Student: A methionine juts from a helix at the binding site of our target, the phosphocarrier protein HPr from Coriobacteriia.

The target sequence is: MVSKQTTIINATGLHARPASVFVSEAKKFESNVTIKNVDKDSAPVNAKSIMMILAAGLGTGTKIEIACDGADEQAALDALIALVDSGFGE

The starting minibinder, 90 residues long, is: SNRERRVRRILNELDAVLLRIVLEMKENGKESKEIERAVYSILRAVFKGKSPRTIARKAEKLLRLIEKAGVFTKRTLRRLKKVIRDLKAG

Co-folded model of the target and the binder:
């Protein structure tokens, strides 16, 4: 298992459209992927579920932790961190 | 129980269909606060543990909105219709 923290920088956070991009990317990987709100020390949620991501309410400025566990875990982590750090084109 | 497993399978398909709906909105440049509100209404019903029938009613509203919008694939429409039928049967 590998994990990394980053901060959400795009204006809408992980709202419907950025969330759909994130979940779609996560689903490309075989690894289990979770995301948590570090600021609130929330329980990790399944990052391959659009409903779980939207329910997490991950807004702009939130420190998050992405964790990946599986055969492609490092590739998954690198891609998803890069996606968040890109700001989803916003 | 078998019923719990069945409902869980239906909700997993609902999650996948909701992801397709948000992605197809993005892909087609469709912006609709009504569709977004309907998606979040389903989300709230799921996480509050509402009955399958209540979730189905909310999904029916979403179906009407996406049929009217006319930018969604026939496959996505069929998948949502099946989820609604399965929730009602349950």
């Amino acid at each position: 298992m590998v994990s990394k923290q980053t901060t959400i920088i795009n204006a809408t956070g992980l709202h419907a459209r950025p969330a759909s991009v994130f979940v779609s990317e996560a689903k490309k990987f075989e690894s289990n992927v979770t995301i948590k709100n570090v600021d609130k020390d929330s329980a990790p949620v399944n990052a391959k579920s659009i409903m779980m991501i939207l329910a997490a309410g991950l807004g702009t400025g939130t420190k998050i932790e992405i964790a990946c566990d599986g055969a492609d875990e490092q590739a998954a982590l690198d891609a998803l961190i890069a996606l968040v750090d890109s700001g989803f084109g916003e | 129980s078998n019923r719990e497993r069945r409902v869980r399978r239906i909700l997993n398909e609902l999650d996948a269909v909701l992801l397709r709906i948000v992605l197809e909105m993005k892909e087609n440049g469709k912006e609709s606060k009504e569709i977004e509100r309907a998606v979040y209404s389903i989300l709230r019903a799921v996480f509050k543990g509402k009955s399958p029938r209540t979730i189905a009613r909310k999904a029916e509203k979403l179906l009407r909105l996406i049929e009217k919008a006319g930018v969604f694939t026939k496959r996505t429409l069929r998948r949502l219709k099946k989820v609604i039928r399965d929730l009602k049967a349950g």

How does it meet that methionine?

Tutor: Two binder helices surround the target's Met51, and they also reach the stretch from its His15 to Lys27. Every structure here is modeled, and every verdict on binding is a computed prediction, not a measurement. Each variant is compared with the baseline, the best design so far.

Student: What comes of changing the binder's leucine 18 to lysine, glutamate 31 to tyrosine and tyrosine 40 to phenylalanine?

Tutor: That variant is expected to be a far weaker binder, and it cannot be placed reliably on HPr. In the baseline, Leu18 rests on target Met51, Glu31 forms a salt bridge with target Arg17, and Tyr40 hydrogen bonds to target His15. The substitutions put a charge beside the methionine and remove both polar links, so any could be responsible.

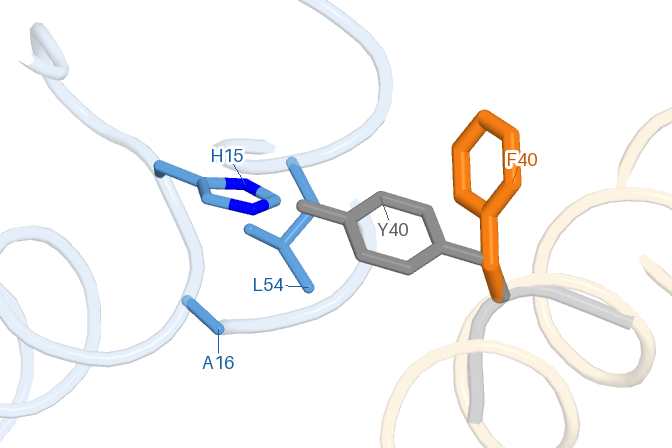
Tyrosine 40 to phenylalanine, overlaid on the baseline pose, with the old side chain gray, the new one orange, and target His15, Ala16 and Leu54 blue. In every panel, a dashed line is a polar contact in that particular model; a bond that most other predictions lack is treated as absent in the text.

Student: What about leucine 19 to proline with valine 22 to isoleucine, in the first helix?

Tutor: The pair is predicted to weaken binding greatly, leaving no dependable pose. Binder Leu19 normally covers target Ser20, Val23, Lys27 and Ile50, while Val22 meets target Ala16 and Ser20. Proline lacks leucine's reach and a backbone hydrogen bond donor, so it probably harms both packing and helix.

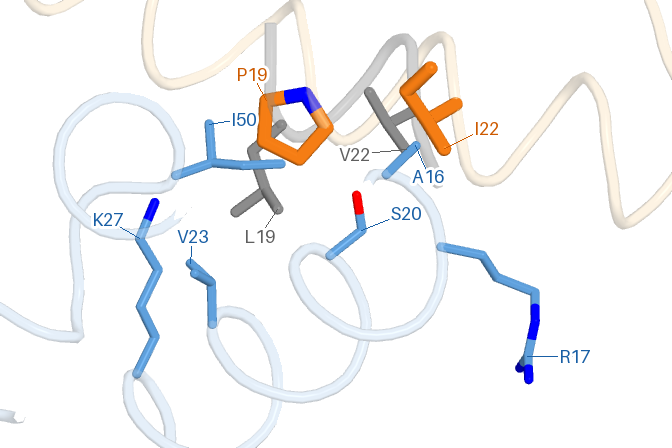
Leucine 19 to proline and valine 22 to isoleucine, with target Ala16, Ser20, Val23, Lys27 and Ile50.

Student: And leucine 18 to proline with leucine 19 to arginine?

Tutor: This is far inferior by the score, again without a trustworthy arrangement. The leucines that touch target Met51 and Ile50 give way to a helix breaker and a charge. Either could be costly, especially with the target's positive Lys27 near the arginine.

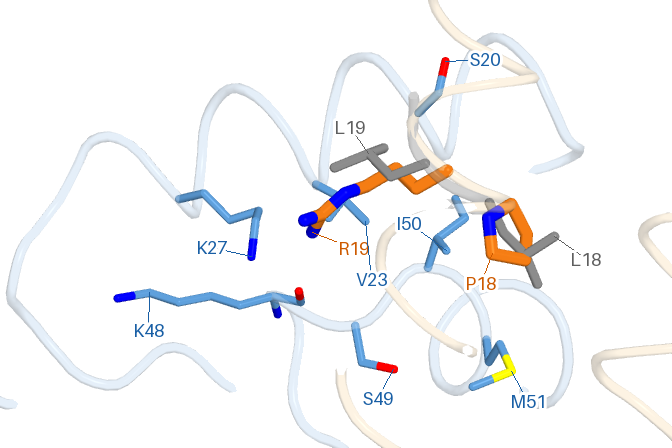
Leucine 18 to proline and leucine 19 to arginine, overlaid on the baseline pose near target Lys27, Ile50 and Met51.

Student: In the second helix, how do leucine 43 to tyrosine and valine 46 to leucine fare?

Tutor: They are predicted to weaken binding sharply, and no convincing complex emerges. Both original side chains lie against target Met51, with Leu43 also reaching target Leu54 and Ala55. Two larger residues may overcrowd that patch.

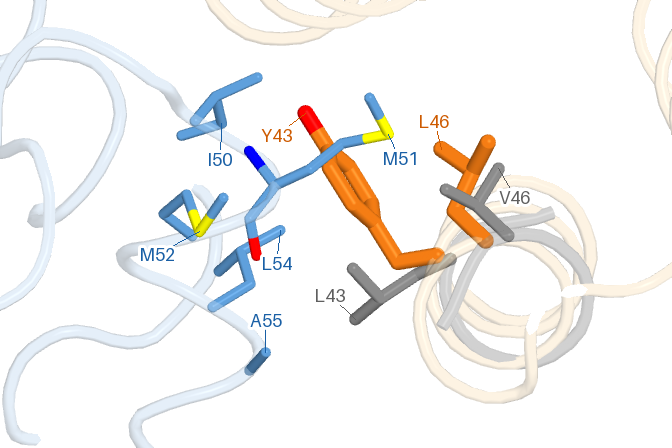
Leucine 43 to tyrosine and valine 46 to leucine, overlaid on the baseline pose beside target Met51, Leu54 and Ala55.

Student: Suppose we change leucine 18 to valine and phenylalanine 47 to tyrosine.

Tutor: The result is expected to be a weaker binder. Val18 touches target Ile50 instead of Met51. Binder Phe47 covers target Met51, Met52 and Ala55, whereas Tyr47 only grazes Ala55, perhaps because its hydroxyl suits that oily surface poorly. Binder Leu23 also loses target Ser24.

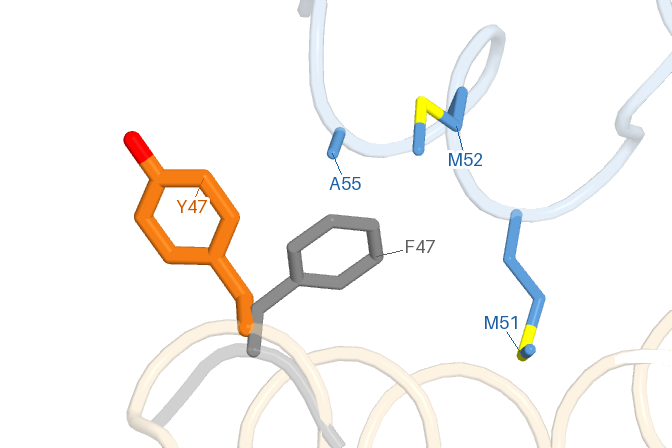
Phenylalanine 47 to tyrosine, with target Met51, Met52 and Ala55.

Student: What happens with glutamate 31 to tyrosine, in the loop, and glutamate 36 to serine?

Tutor: That variant is inferior by the score. Binder Glu31 pairs with target Arg17 and Glu36 brushes target His15 and Ala16, but neither replacement holds a lasting contact. Removing two negative charges near the arginine may account for it.

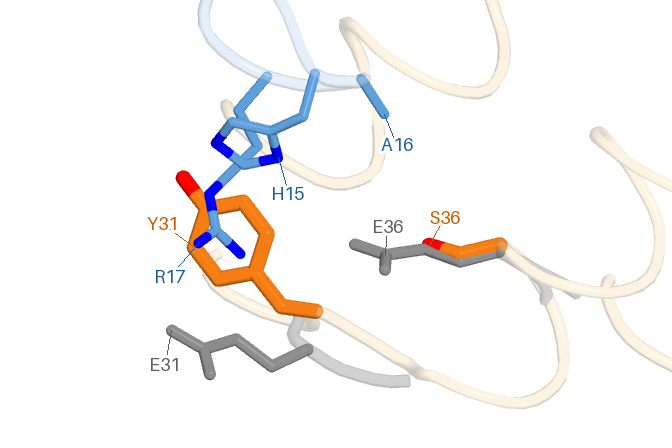
Glutamate 31 to tyrosine and glutamate 36 to serine, with target His15, Ala16 and Arg17.

Student: How about tyrosine 40 to aspartate with valine 46 to lysine?

Tutor: It is expected to be a much weaker binder, and its placement is uncertain. The binder gives up a ring that lies on target His15 and Leu54, plus a small nonpolar contact with target Met51. Charged groups are costly to pull out of water, which plausibly hurts at both sites.

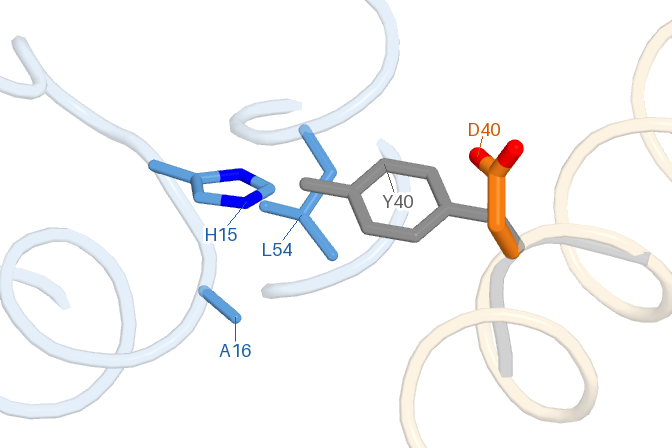
Tyrosine 40 to aspartate, overlaid on the baseline pose near target His15, Ala16 and Leu54.

Student: And valine 39 to leucine with leucine 43 to threonine?

Tutor: Together they are predicted to strengthen binding, and both enter the baseline. Binder Val39 skims target Leu54, while Leu39 has no stable contact. Thr43 keeps target Met51 and Ala55 but releases Leu54, and the salt bridge from binder Glu31 disappears. These losses do not explain the gain, though a smaller residue at 43 might fit more easily.

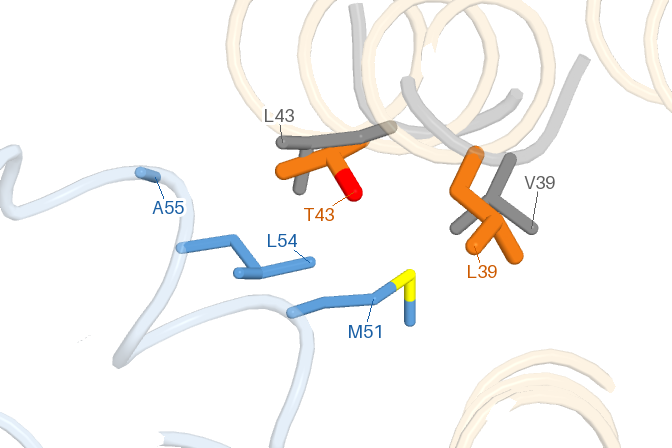
Valine 39 to leucine and leucine 43 to threonine, with target Met51, Leu54 and Ala55.

Student: From there, what do leucine 19 to serine and lysine 26 to leucine do?

Tutor: They leave the design far inferior by the score. Ser19 retains only target Ile50 from leucine's broad footprint. Leu26 keeps target Arg17 but loses Val21. Binder Leu23 also leaves target Ser20, although Glu36 gains target Ala16. Serine is probably too small and polar for its site, but its effect is not isolated.

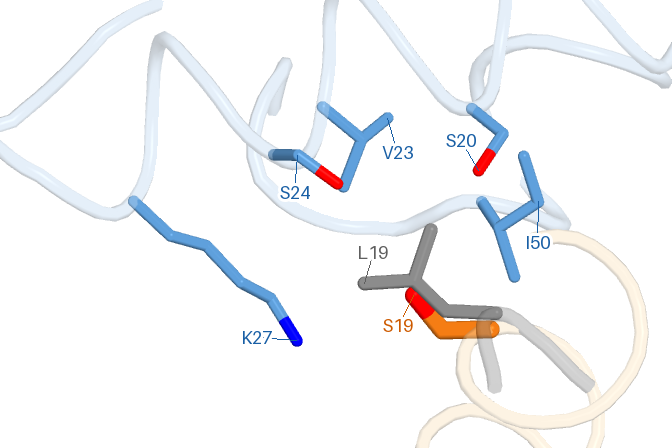
Leucine 19 to serine, with target Ser20, Val23, Lys27 and Ile50.

Student: What of lysine 26 to proline, leucine 39 to valine and threonine 73 to serine?

Tutor: This is expected to be a stronger binder, so all three carry forward. Pro26 hardly reaches target Arg17, where lysine lay along Arg17 and Val21. The restored Val39 skims target Leu54, and loop position 73 stays off the interface. Elsewhere, binder Met25 gains a backbone hydrogen bond to target Arg17, Glu36 settles against target Ala16, and Tyr40 hydrogen bonds to that alanine's backbone. Proline may reshape this late part of the first helix helpfully, but no single substitution can take the credit.

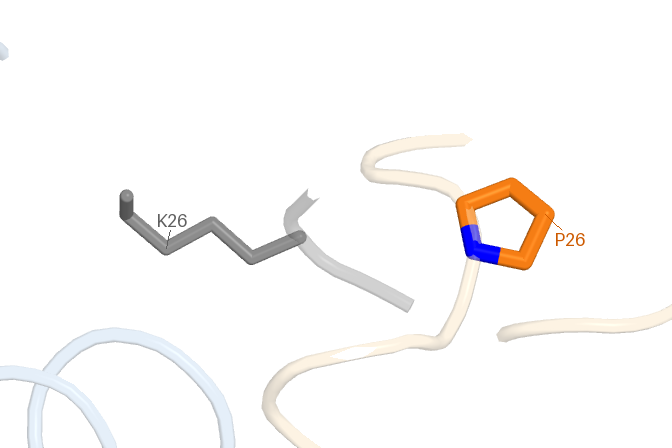
Lysine 26 to proline, with the earlier binder overlaid on the variant's pose.

Student: Next, aspartate 15 to isoleucine with threonine 43 to valine?

Tutor: These are predicted to weaken binding severely, with no reliable pose. Binder Asp15 hydrogen bonds to target Ser49 and the backbone of Ile50 and Met51. A carboxylate suits the free amide groups at the start of a helix, and isoleucine cannot accept those bonds. That seems a larger disturbance than replacing Thr43, beside target Met51 and Ala55, with a residue of similar shape.

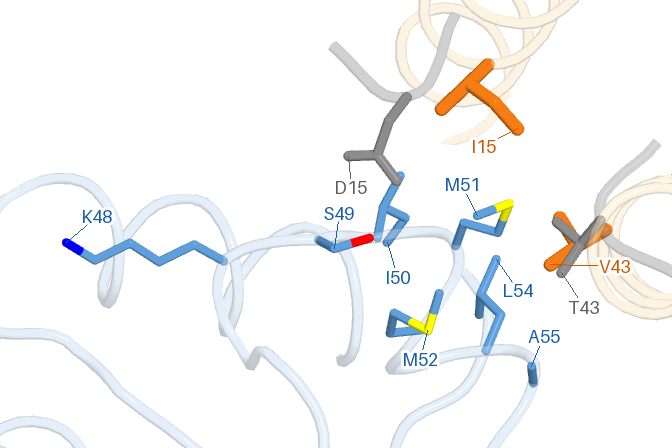
Aspartate 15 to isoleucine and threonine 43 to valine, with target Ser49, Ile50, Met51 and Ala55.

Student: What if threonine 43 to valine comes with leucine 18 to valine?

Tutor: The variant is about level by the score, and the baseline stays. Val43 adds target Leu54 to Met51 and Ala55, while Val18 trades target Met51 for Ile50. Unless their effects cancel, both valines are tolerated. That points to the loss of binder Asp15 and Phe47 as the likelier trouble in the earlier variants containing these valines.

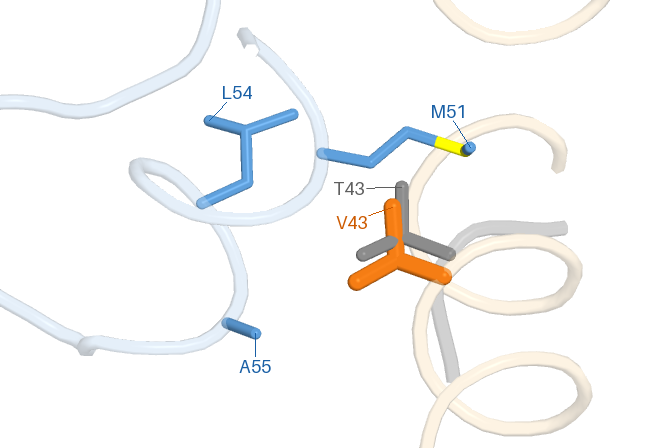
Threonine 43 to valine, with target Met51, Leu54 and Ala55.

Student: How do valine 22 to leucine and proline 26 to isoleucine compare?

Tutor: They are superior by the score and join the baseline. Leu22 keeps target Ala16 and Ser20 and extends to Ile50, while Ile26 rests against target Arg17, which proline only brushed. Backbone hydrogen bonds from binder positions 22 and 25 to that arginine are lost, so the added nonpolar packing may outweigh them.

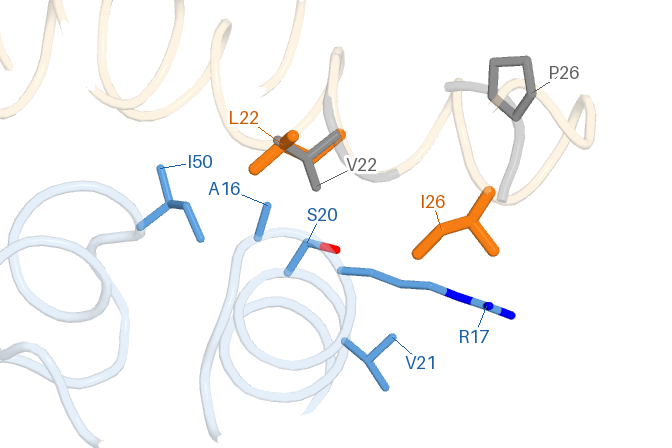
Valine 22 to leucine and proline 26 to isoleucine, with target Ala16, Arg17, Ser20 and Ile50.

Student: And leucine 19 to arginine with glutamate 36 to histidine?

Tutor: That is expected to be a weaker binder. Arg19 gains a hydrogen bond to target Ser24, but loses Ser20 and brings its positive charge close to target Lys27. His36 touches target Ala16 as glutamate does, and binder Thr43 loses target Ala55. Charge repulsion is a plausible cause.

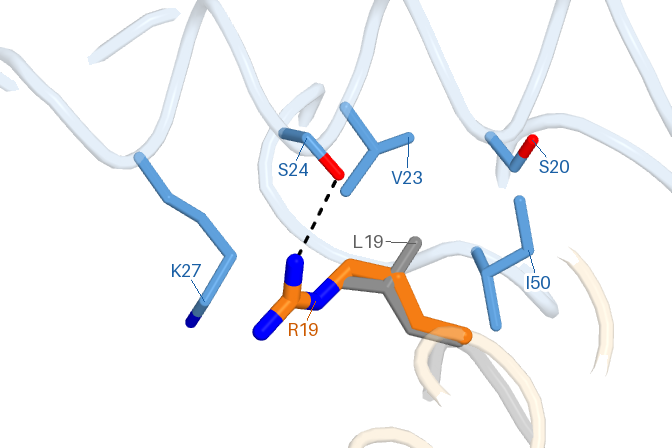
Leucine 19 to arginine, with target Ser20, Val23, Ser24, Lys27 and Ile50.

Student: What follows from leucine 18 to tyrosine and glutamate 36 to methionine?

Tutor: They are predicted to weaken binding by a wide margin. Tyr18 adds target Ile50 to Met51, and Met36 keeps target Ala16. However, binder Leu22 and Tyr40 lose their links to that alanine, and Thr43 leaves target Ala55. The bulky ring may wedge the surfaces apart.

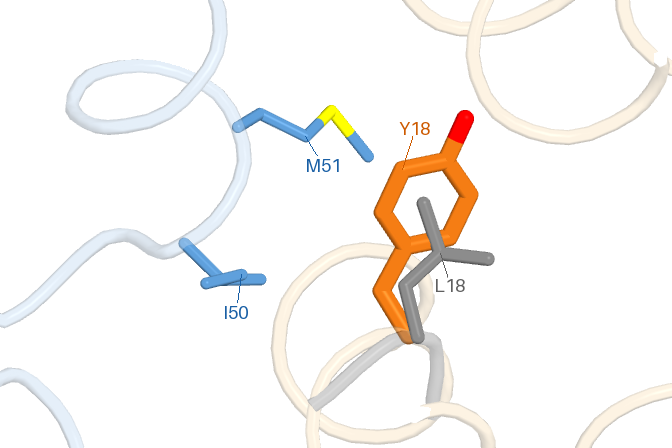
Leucine 18 to tyrosine, with target Ile50 and Met51.

Student: What about threonine 43 to tryptophan with phenylalanine 47 to arginine?

Tutor: By the score, it is far inferior. Trp43 adds target Leu54, but Arg47 holds only target Ala55, abandoning Met51 and Met52. Uncovering those methionines probably hurts, and tryptophan's bulk may contribute.

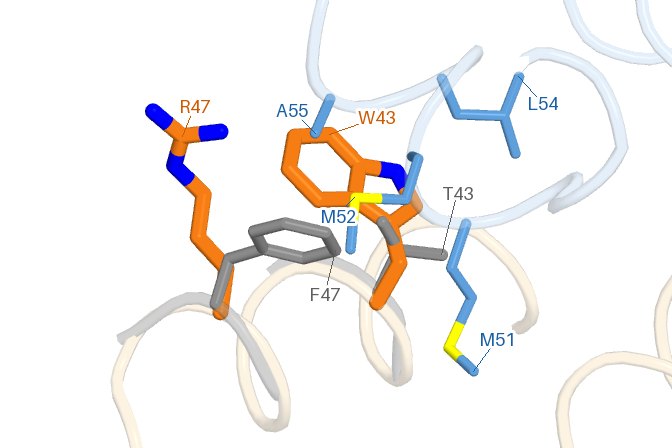
Threonine 43 to tryptophan and phenylalanine 47 to arginine, with target Met51, Met52, Leu54 and Ala55.

Student: Which design comes out best overall?

Tutor: The current baseline, which is expected to be a far stronger binder than the start and has a confidently modeled interface. Its net substitutions are valine 22 to leucine, lysine 26 to isoleucine, leucine 43 to threonine and threonine 73 to serine.

Its sequence is: SNRERRVRRILNELDAVLLRILLEMIENGKESKEIERAVYSITRAVFKGKSPRTIARKAEKLLRLIEKAGVFSKRTLRRLKKVIRDLKAG

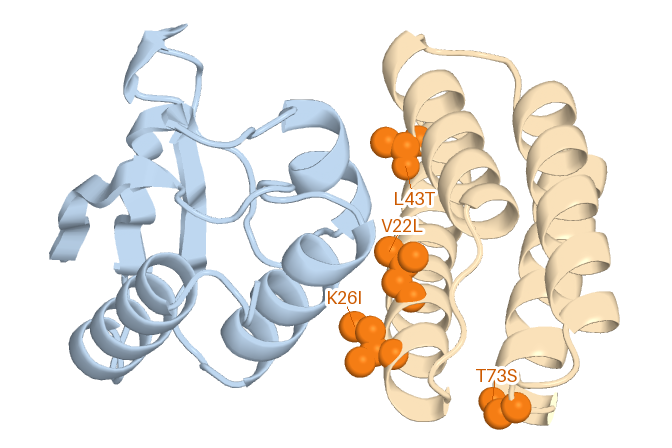
The whole final complex, with the target pale blue, the binder pale orange and side chains that differ from the start as orange spheres.

Student: So what does this target want from a binder?

Tutor: The predictions favor a largely nonpolar cradle for target Met51, made by binder Leu14, Leu18, Thr43, Val46 and Phe47. Leucine or valine suits position 18, compact threonine or valine suits 43, and phenylalanine suits 47. Alongside, binder leucines 19, 22 and 23 cover the surface around target Ser20, the first two also reaching Ile50, while Ile26 meets target Arg17. Two polar anchors complete the fit: binder Asp15 at target Ser49 and the adjoining backbone, and binder Tyr40 at target His15 and Ala16. The salt bridge from binder Glu31 appears dispensable.

The predictions disfavor variants that remove those anchors, put proline at 18 or 19, place large rings at 18 or 43, make 19 small and polar, or bring positive charge to 18, 19, 46 or 47. Because the substitutions come in groups, each preference for a single position remains an inference.